The target is a Nudix hydrolase domain-containing protein from Pseudomonadota.

Target sequence: MTVWRPSQSIKVKALGLHWRAGRLLAAEVEDDKGRIKGVRPLGGTVEFGETWQQTLIREFREELDVDVKIDGVPLVLENIFRHEGMVGHEILFVAPVLFPEGAFAEATMIQFREDNGVLCTARWFSLKSLRLHGIPLFPEGLAEALSSGVRGDKGGKSETASSRPFNMN

Starting nanobody, numbered sequentially along the chain: EVQLQESGGGLVQAGGSLRLSCAASGRTDDIYGYGWFRQAPGKEREFVAEIFSDDGSTYYADSVKGRFTISRDNAKNTVYLQMNSLKPEDTAVYYCAALALTGRITRYWGQGTQVTVSS

Computed backbone of the complex, before any changes:
């Protein structure tokens, strides 16, 4: 069995925050046994030649067949993590998005397929309930950023950037 | 484990009212929200109404807004669906559902109760 380790690439991701009645649309993240280990906002990898805004518009159209509008200034997060002995590294743009009028208005969940063919389920969660019941919101640090009033929800206020700020859009 | 038992279904004339109940038992402390869904013959199960445990906020399908009201009696662990101004197209099996957060996300369903609205 060949184990390749030489290059982990830095991935740039864009995540869209869709709020409905104070609840965030987030996809369930499963482990190998089908247990839900947490939830994550929808979005995807920024491709070569794309802006993060174009990525959000493309990903929501591909996965949910909706044309979103970007509503606000993005948070920029850095996520360095370990999985199965491999280090992952992501730079994430996280921004509010607006759905077209009536899109998914009657849904309690949305099912969609990721690029790998896996069926995913997204639901609207309050951040308070996720925290109270021990359900992580990925990427790490996002829930804290949203709770401290960082732009991305209606109750937030701006704060000084973290110790590793990026000068982005 | 959460168990849900619906009651209150039946036959009613168009324009009438009916109140459904859903009694929850078992580990109900971790319930994020309760909902009502319905399934008419030959159709997919569809959302009707939802009530969230943390703040009591509610959400309704457009087809029932203004006619149906979801509510909860926390002391009895019971969720209600008050259905007013019933129409023949409201005929369906109505299901209670609960979403539990216990370090994982689990959905529980009741067995359903039949509502039939005659013209």

Every structure and every effect on binding here is a computed prediction, presumably a reasonable guess, and none has been measured.

## Position 102

The first candidate swaps T to D at position 102 in CDR3, where the threonine only grazes the target's H133. Can a charge matter at such a light contact?

It is predicted to improve binding, and the candidate becomes the template for further swaps. The aspartate also just brushes H133, while the binder's L101 loses its packing against the target's S129, so the contacts do not explain the gain.

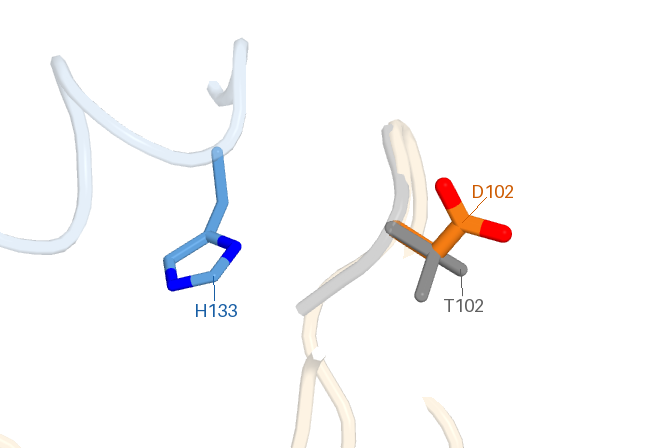
T to D at position 102 beside H133, with the old side chain gray, the new one orange and target residues blue. These views use one predicted model apiece and draw its polar contacts as dashes; the text counts only contacts that most of the models share.

## Position 52

In CDR2, F52 rests against the target's R23. What happens with a bigger ring, F to W at position 52?

The swap is predicted to impair binding severely, and no reliable bound structure emerges. Aromatic rings pair well with arginine, but tryptophan may be too bulky for this spot.

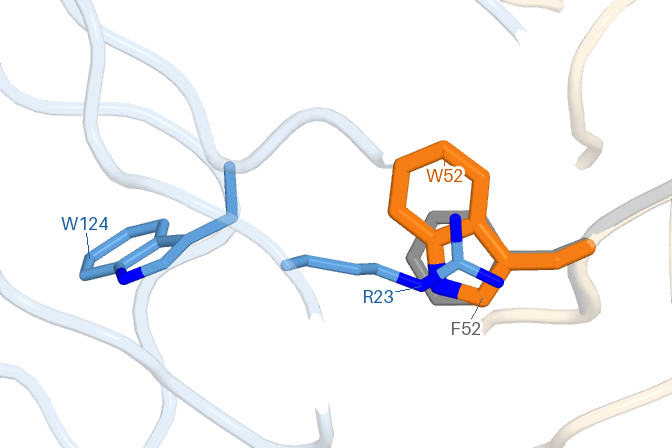
F to W at position 52, laid onto the earlier pose, with target R23 and W124.

## Position 55

The binder's D55 forms a salt bridge with the same target arginine, R23. How does D to N at position 55, which keeps the shape and removes the charge, fare?

It is predicted to impair binding. Asparagine still hydrogen-bonds to R23, but a neutral partner probably holds an arginine less firmly.

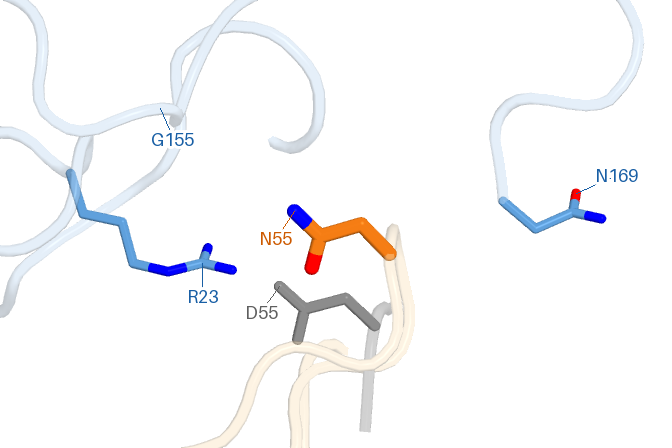
D to N at position 55, with target R23, G155 and N169.

## Position 105

I105 in CDR3 packs against the target's E28, I36 and F125. With an acid and two hydrophobic residues nearby, what does I to R at position 105 do?

Binding is predicted to be greatly impaired, and the binder cannot be placed with confidence. Any attraction to E28 is probably outweighed by forcing a long, charged side chain against a mostly nonpolar patch.

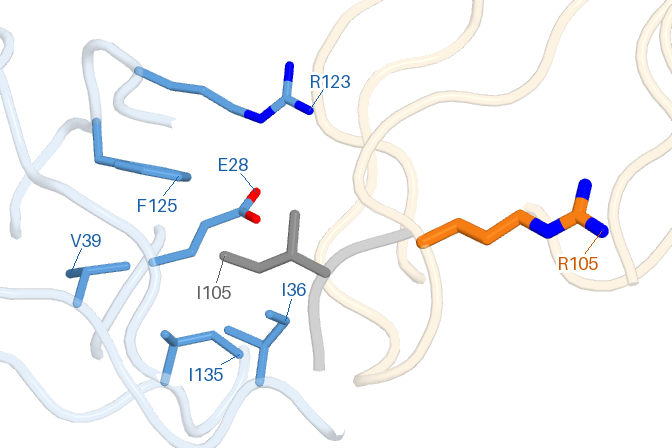
I to R at position 105, laid onto the earlier pose, with target E28, I36, V39, R123, F125 and I135.

## Position 55 again

The template's D55 still pairs with the target's R23. Does a longer, neutral side chain, D to Q at position 55, serve as well?

This candidate is predicted to impair binding heavily, and its placement is uncertain. Glutamine gives up the charge, as asparagine does, and its extra length may also spoil the hydrogen bond that asparagine retains.

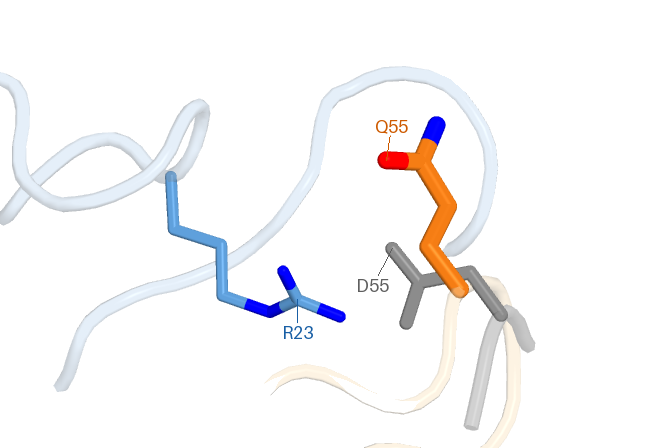
D to Q at position 55, with target R23.

## Position 32

Y32 in CDR1 hydrogen-bonds to the target's R23 and to the backbone of W124 and S126, and it lies against F125 and S129. What follows from Y to V at position 32?

The swap is predicted to impair binding sharply, leaving no dependable model of the complex. Valine has neither the broad ring nor the hydroxyl, so it presumably sacrifices packing and hydrogen bonding together.

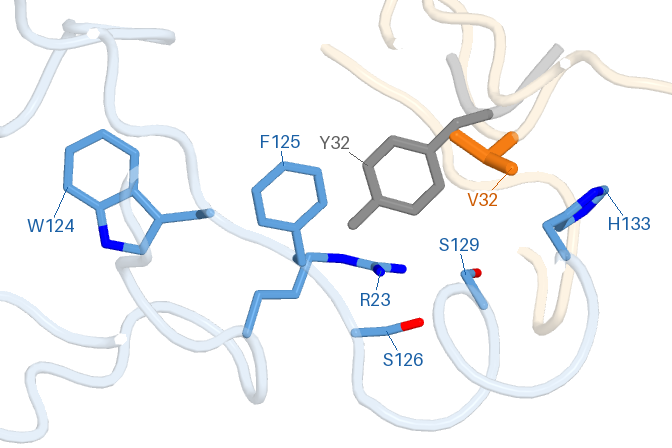
Y to V at position 32, with target R23, W124, F125, S126, S129 and H133.

## Position 52 again

Would the target's R23, which F52 leans on, prefer the small polar neighbor supplied by F to S at position 52?

Serine is predicted to impair binding badly, with no convincing bound arrangement. Since larger and smaller residues both fare poorly, the site seems to need a ring of about phenylalanine's size.

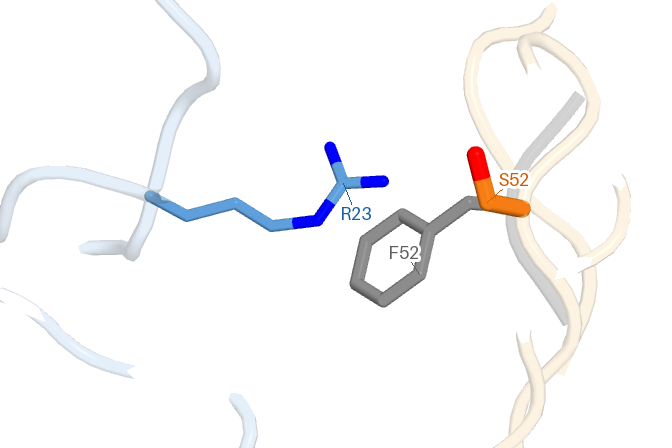
F to S at position 52, laid onto the earlier pose, with target R23.

## Position 105 again

The next candidate swaps I to K at position 105, where isoleucine meets the target's E28, I36 and F125. How does a slimmer positive side chain do?

It is predicted to impair binding greatly, and the docking again becomes unreliable. The agreement with arginine suggests that this patch favors compact hydrophobic packing over a possible salt bridge.

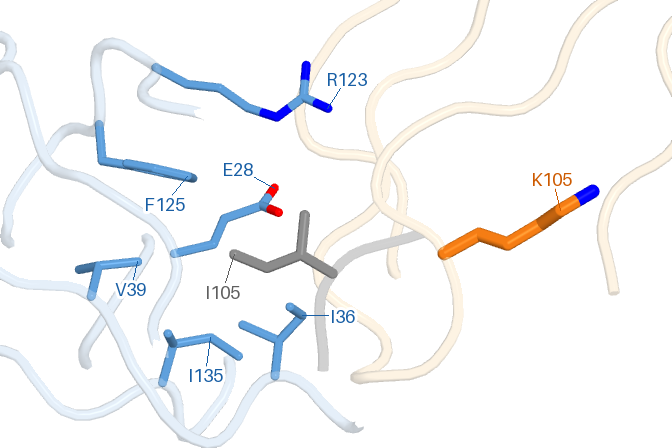
I to K at position 105, laid onto the earlier pose, with target E28, I36, V39, R123, F125 and I135.

## Position 54

D54 in CDR2 makes a salt bridge with the target's R23 and hydrogen bonds with S126 and S129. Can a hydroxyl stand in, through T to take the place of D, that is, D to T at position 54?

The change is predicted to impair binding severely, and no trustworthy complex results. Threonine can hydrogen-bond, but the missing negative charge beside R23 is a likely cost.

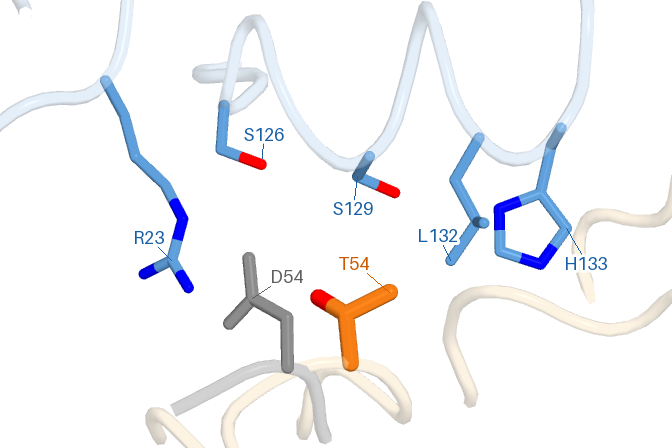
D to T at position 54, with target R23, S126, S129, L132 and H133.

## Position 30

In the template, D30 of CDR1 hydrogen-bonds to the target's H133. What is the effect of D to S at position 30?

Predicted binding is essentially unchanged, and the template keeps its aspartate. Serine makes only faint contact with H133, which suggests that the hydrogen bond contributes little.

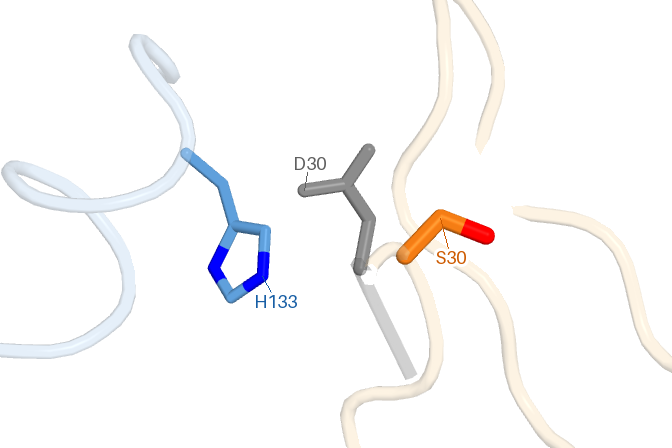
D to S at position 30, with target H133.

## Position 107

R107 in CDR3 packs against the target's M109 and sits near its R123, another positive charge. Where does R to Q at position 107 leave the balance?

The swap is predicted to improve binding, and this candidate is the new template, with D102 retained. Glutamine loses the M109 contact and only skims R123, so relief of charge repulsion is the likely benefit.

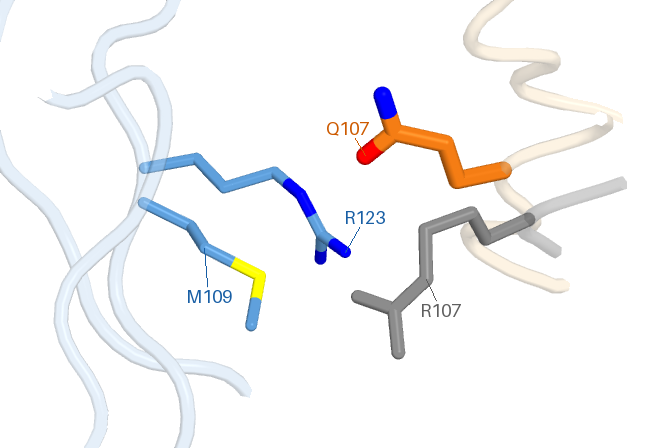
R to Q at position 107, with target M109 and R123.

## Position 30 again

In this template, D30 is only in glancing contact with the target's H133. What does an aromatic ring bring, with D to Y at position 30?

It is predicted to impair binding. Tyrosine hardly reaches H133 either, and the contacts offer no clear reason for the loss. Given the result with serine, a small polar residue may simply fit better.

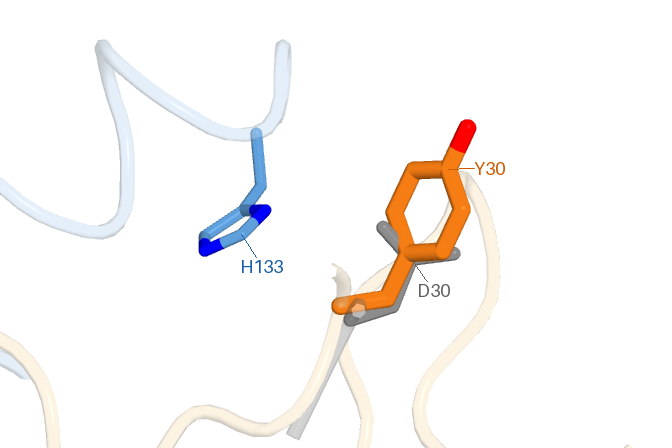
D to Y at position 30, with target H133.

## Position 54 again

D54 still engages the target's R23, S126 and S129. How does D to Q at position 54, an amide with longer reach, compare?

This swap is predicted to impair binding by a wide margin. The binder shifts, and glutamine packs against the target's K128 and bonds to S129, but loses R23 and S126. As with threonine, the absent charge is a plausible cause.

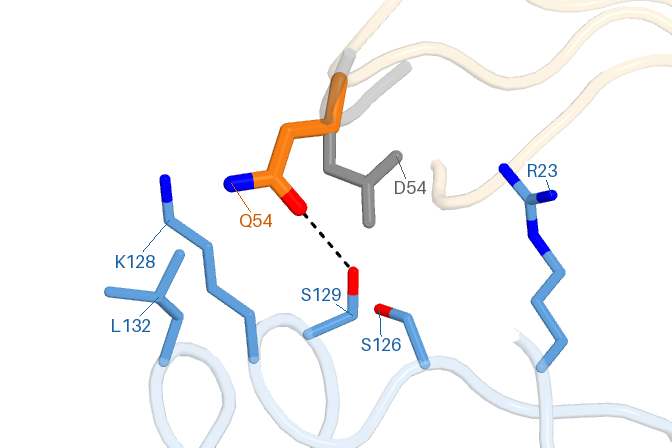
D to Q at position 54, with target R23, S126, K128, S129 and L132.

## Position 99

L99 in CDR3 lies against the target's R123. Does that arginine favor a polar neighbor of similar size, as in L to N at position 99?

Asparagine is predicted to impair binding strongly, and the binder finds no well-defined position. Arginine has a hydrocarbon stem and a flat face, which leucine probably covers better.

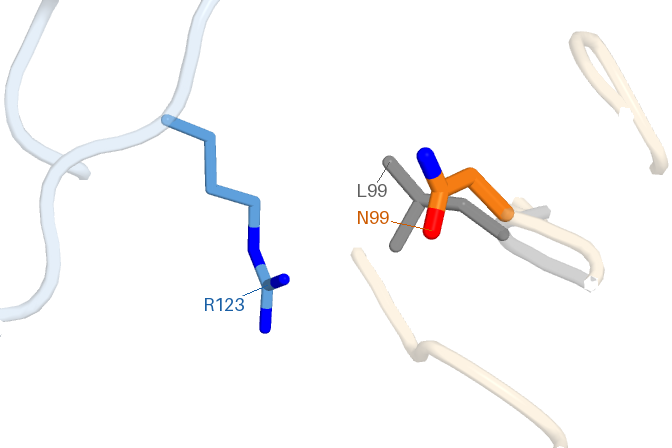
L to N at position 99, with target R123.

## Position 104

R104 in CDR3 has only slight contact with the target's G34 and I36. What comes of R to Y at position 104?

The swap is predicted to improve binding greatly, and it is carried forward. Tyrosine hydrogen-bonds to the target's R35 and packs against R35, I36 and K37. A neutral ring likely suits this positively charged stretch better than another arginine does.

The binder also shifts, so the gain may not all be local. Its E50 now packs against and hydrogen-bonds to the target's T108, and its Y59 settles against E106 while losing a bond to the backbone of A105. The binder's D54 gives up its bonds to S126 and S129 but keeps the salt bridge to R23.

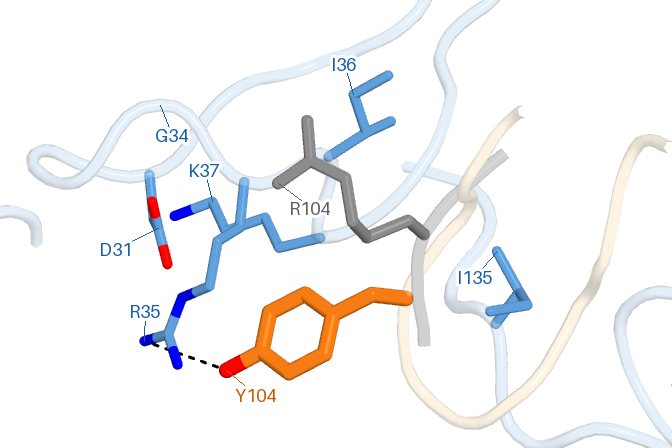
R to Y at position 104, with target D31, G34, R35, I36, K37 and I135.

## What the target favors

The best candidate combines T to D at position 102, R to Q at position 107 and R to Y at position 104. Its interface is modelled with confidence, and it is predicted to bind far better than the starting nanobody.

Final sequence: EVQLQESGGGLVQAGGSLRLSCAASGRTDDIYGYGWFRQAPGKEREFVAEIFSDDGSTYYADSVKGRFTISRDNAKNTVYLQMNSLKPEDTAVYYCAALALDGYITQYWGQGTQVTVSS

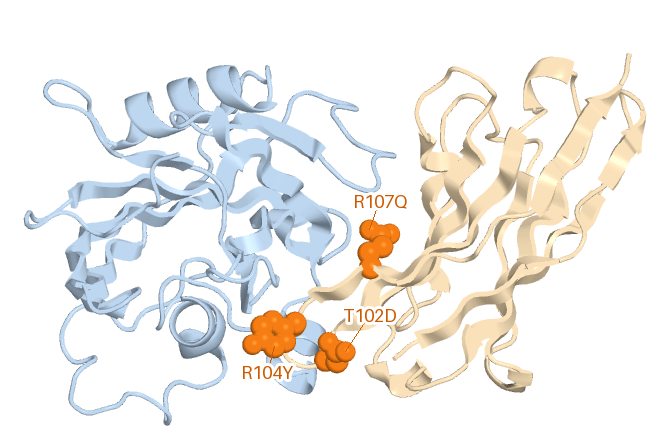
The whole final complex, with the target pale blue, the binder pale orange and the side chains that differ from the start as orange spheres.

The predictions favor surrounding the target's R23 with the binder's Y32, F52, D54 and D55. That means a ring with a hydroxyl at 32, a phenylalanine-sized ring at 52 and short acids at 54 and 55.

In CDR3, they favor hydrophobic side chains at 99, against the target's R123, and at 105, against its I36, F125 and I135. Neutral residues do better near the target's positive charges: Y104 lies along R35 and K37, and Q107 hydrogen-bonds to R123 in the final model. Aspartate is preferred to threonine at 102 for unclear reasons, while position 30 accepts aspartate or serine but does worse with tyrosine.

The changes to avoid, on these predictions, are neutralizing either acid beside R23, resizing the rings at 32 and 52, putting polar or charged groups at 99 or 105, and setting arginines next to the target's own.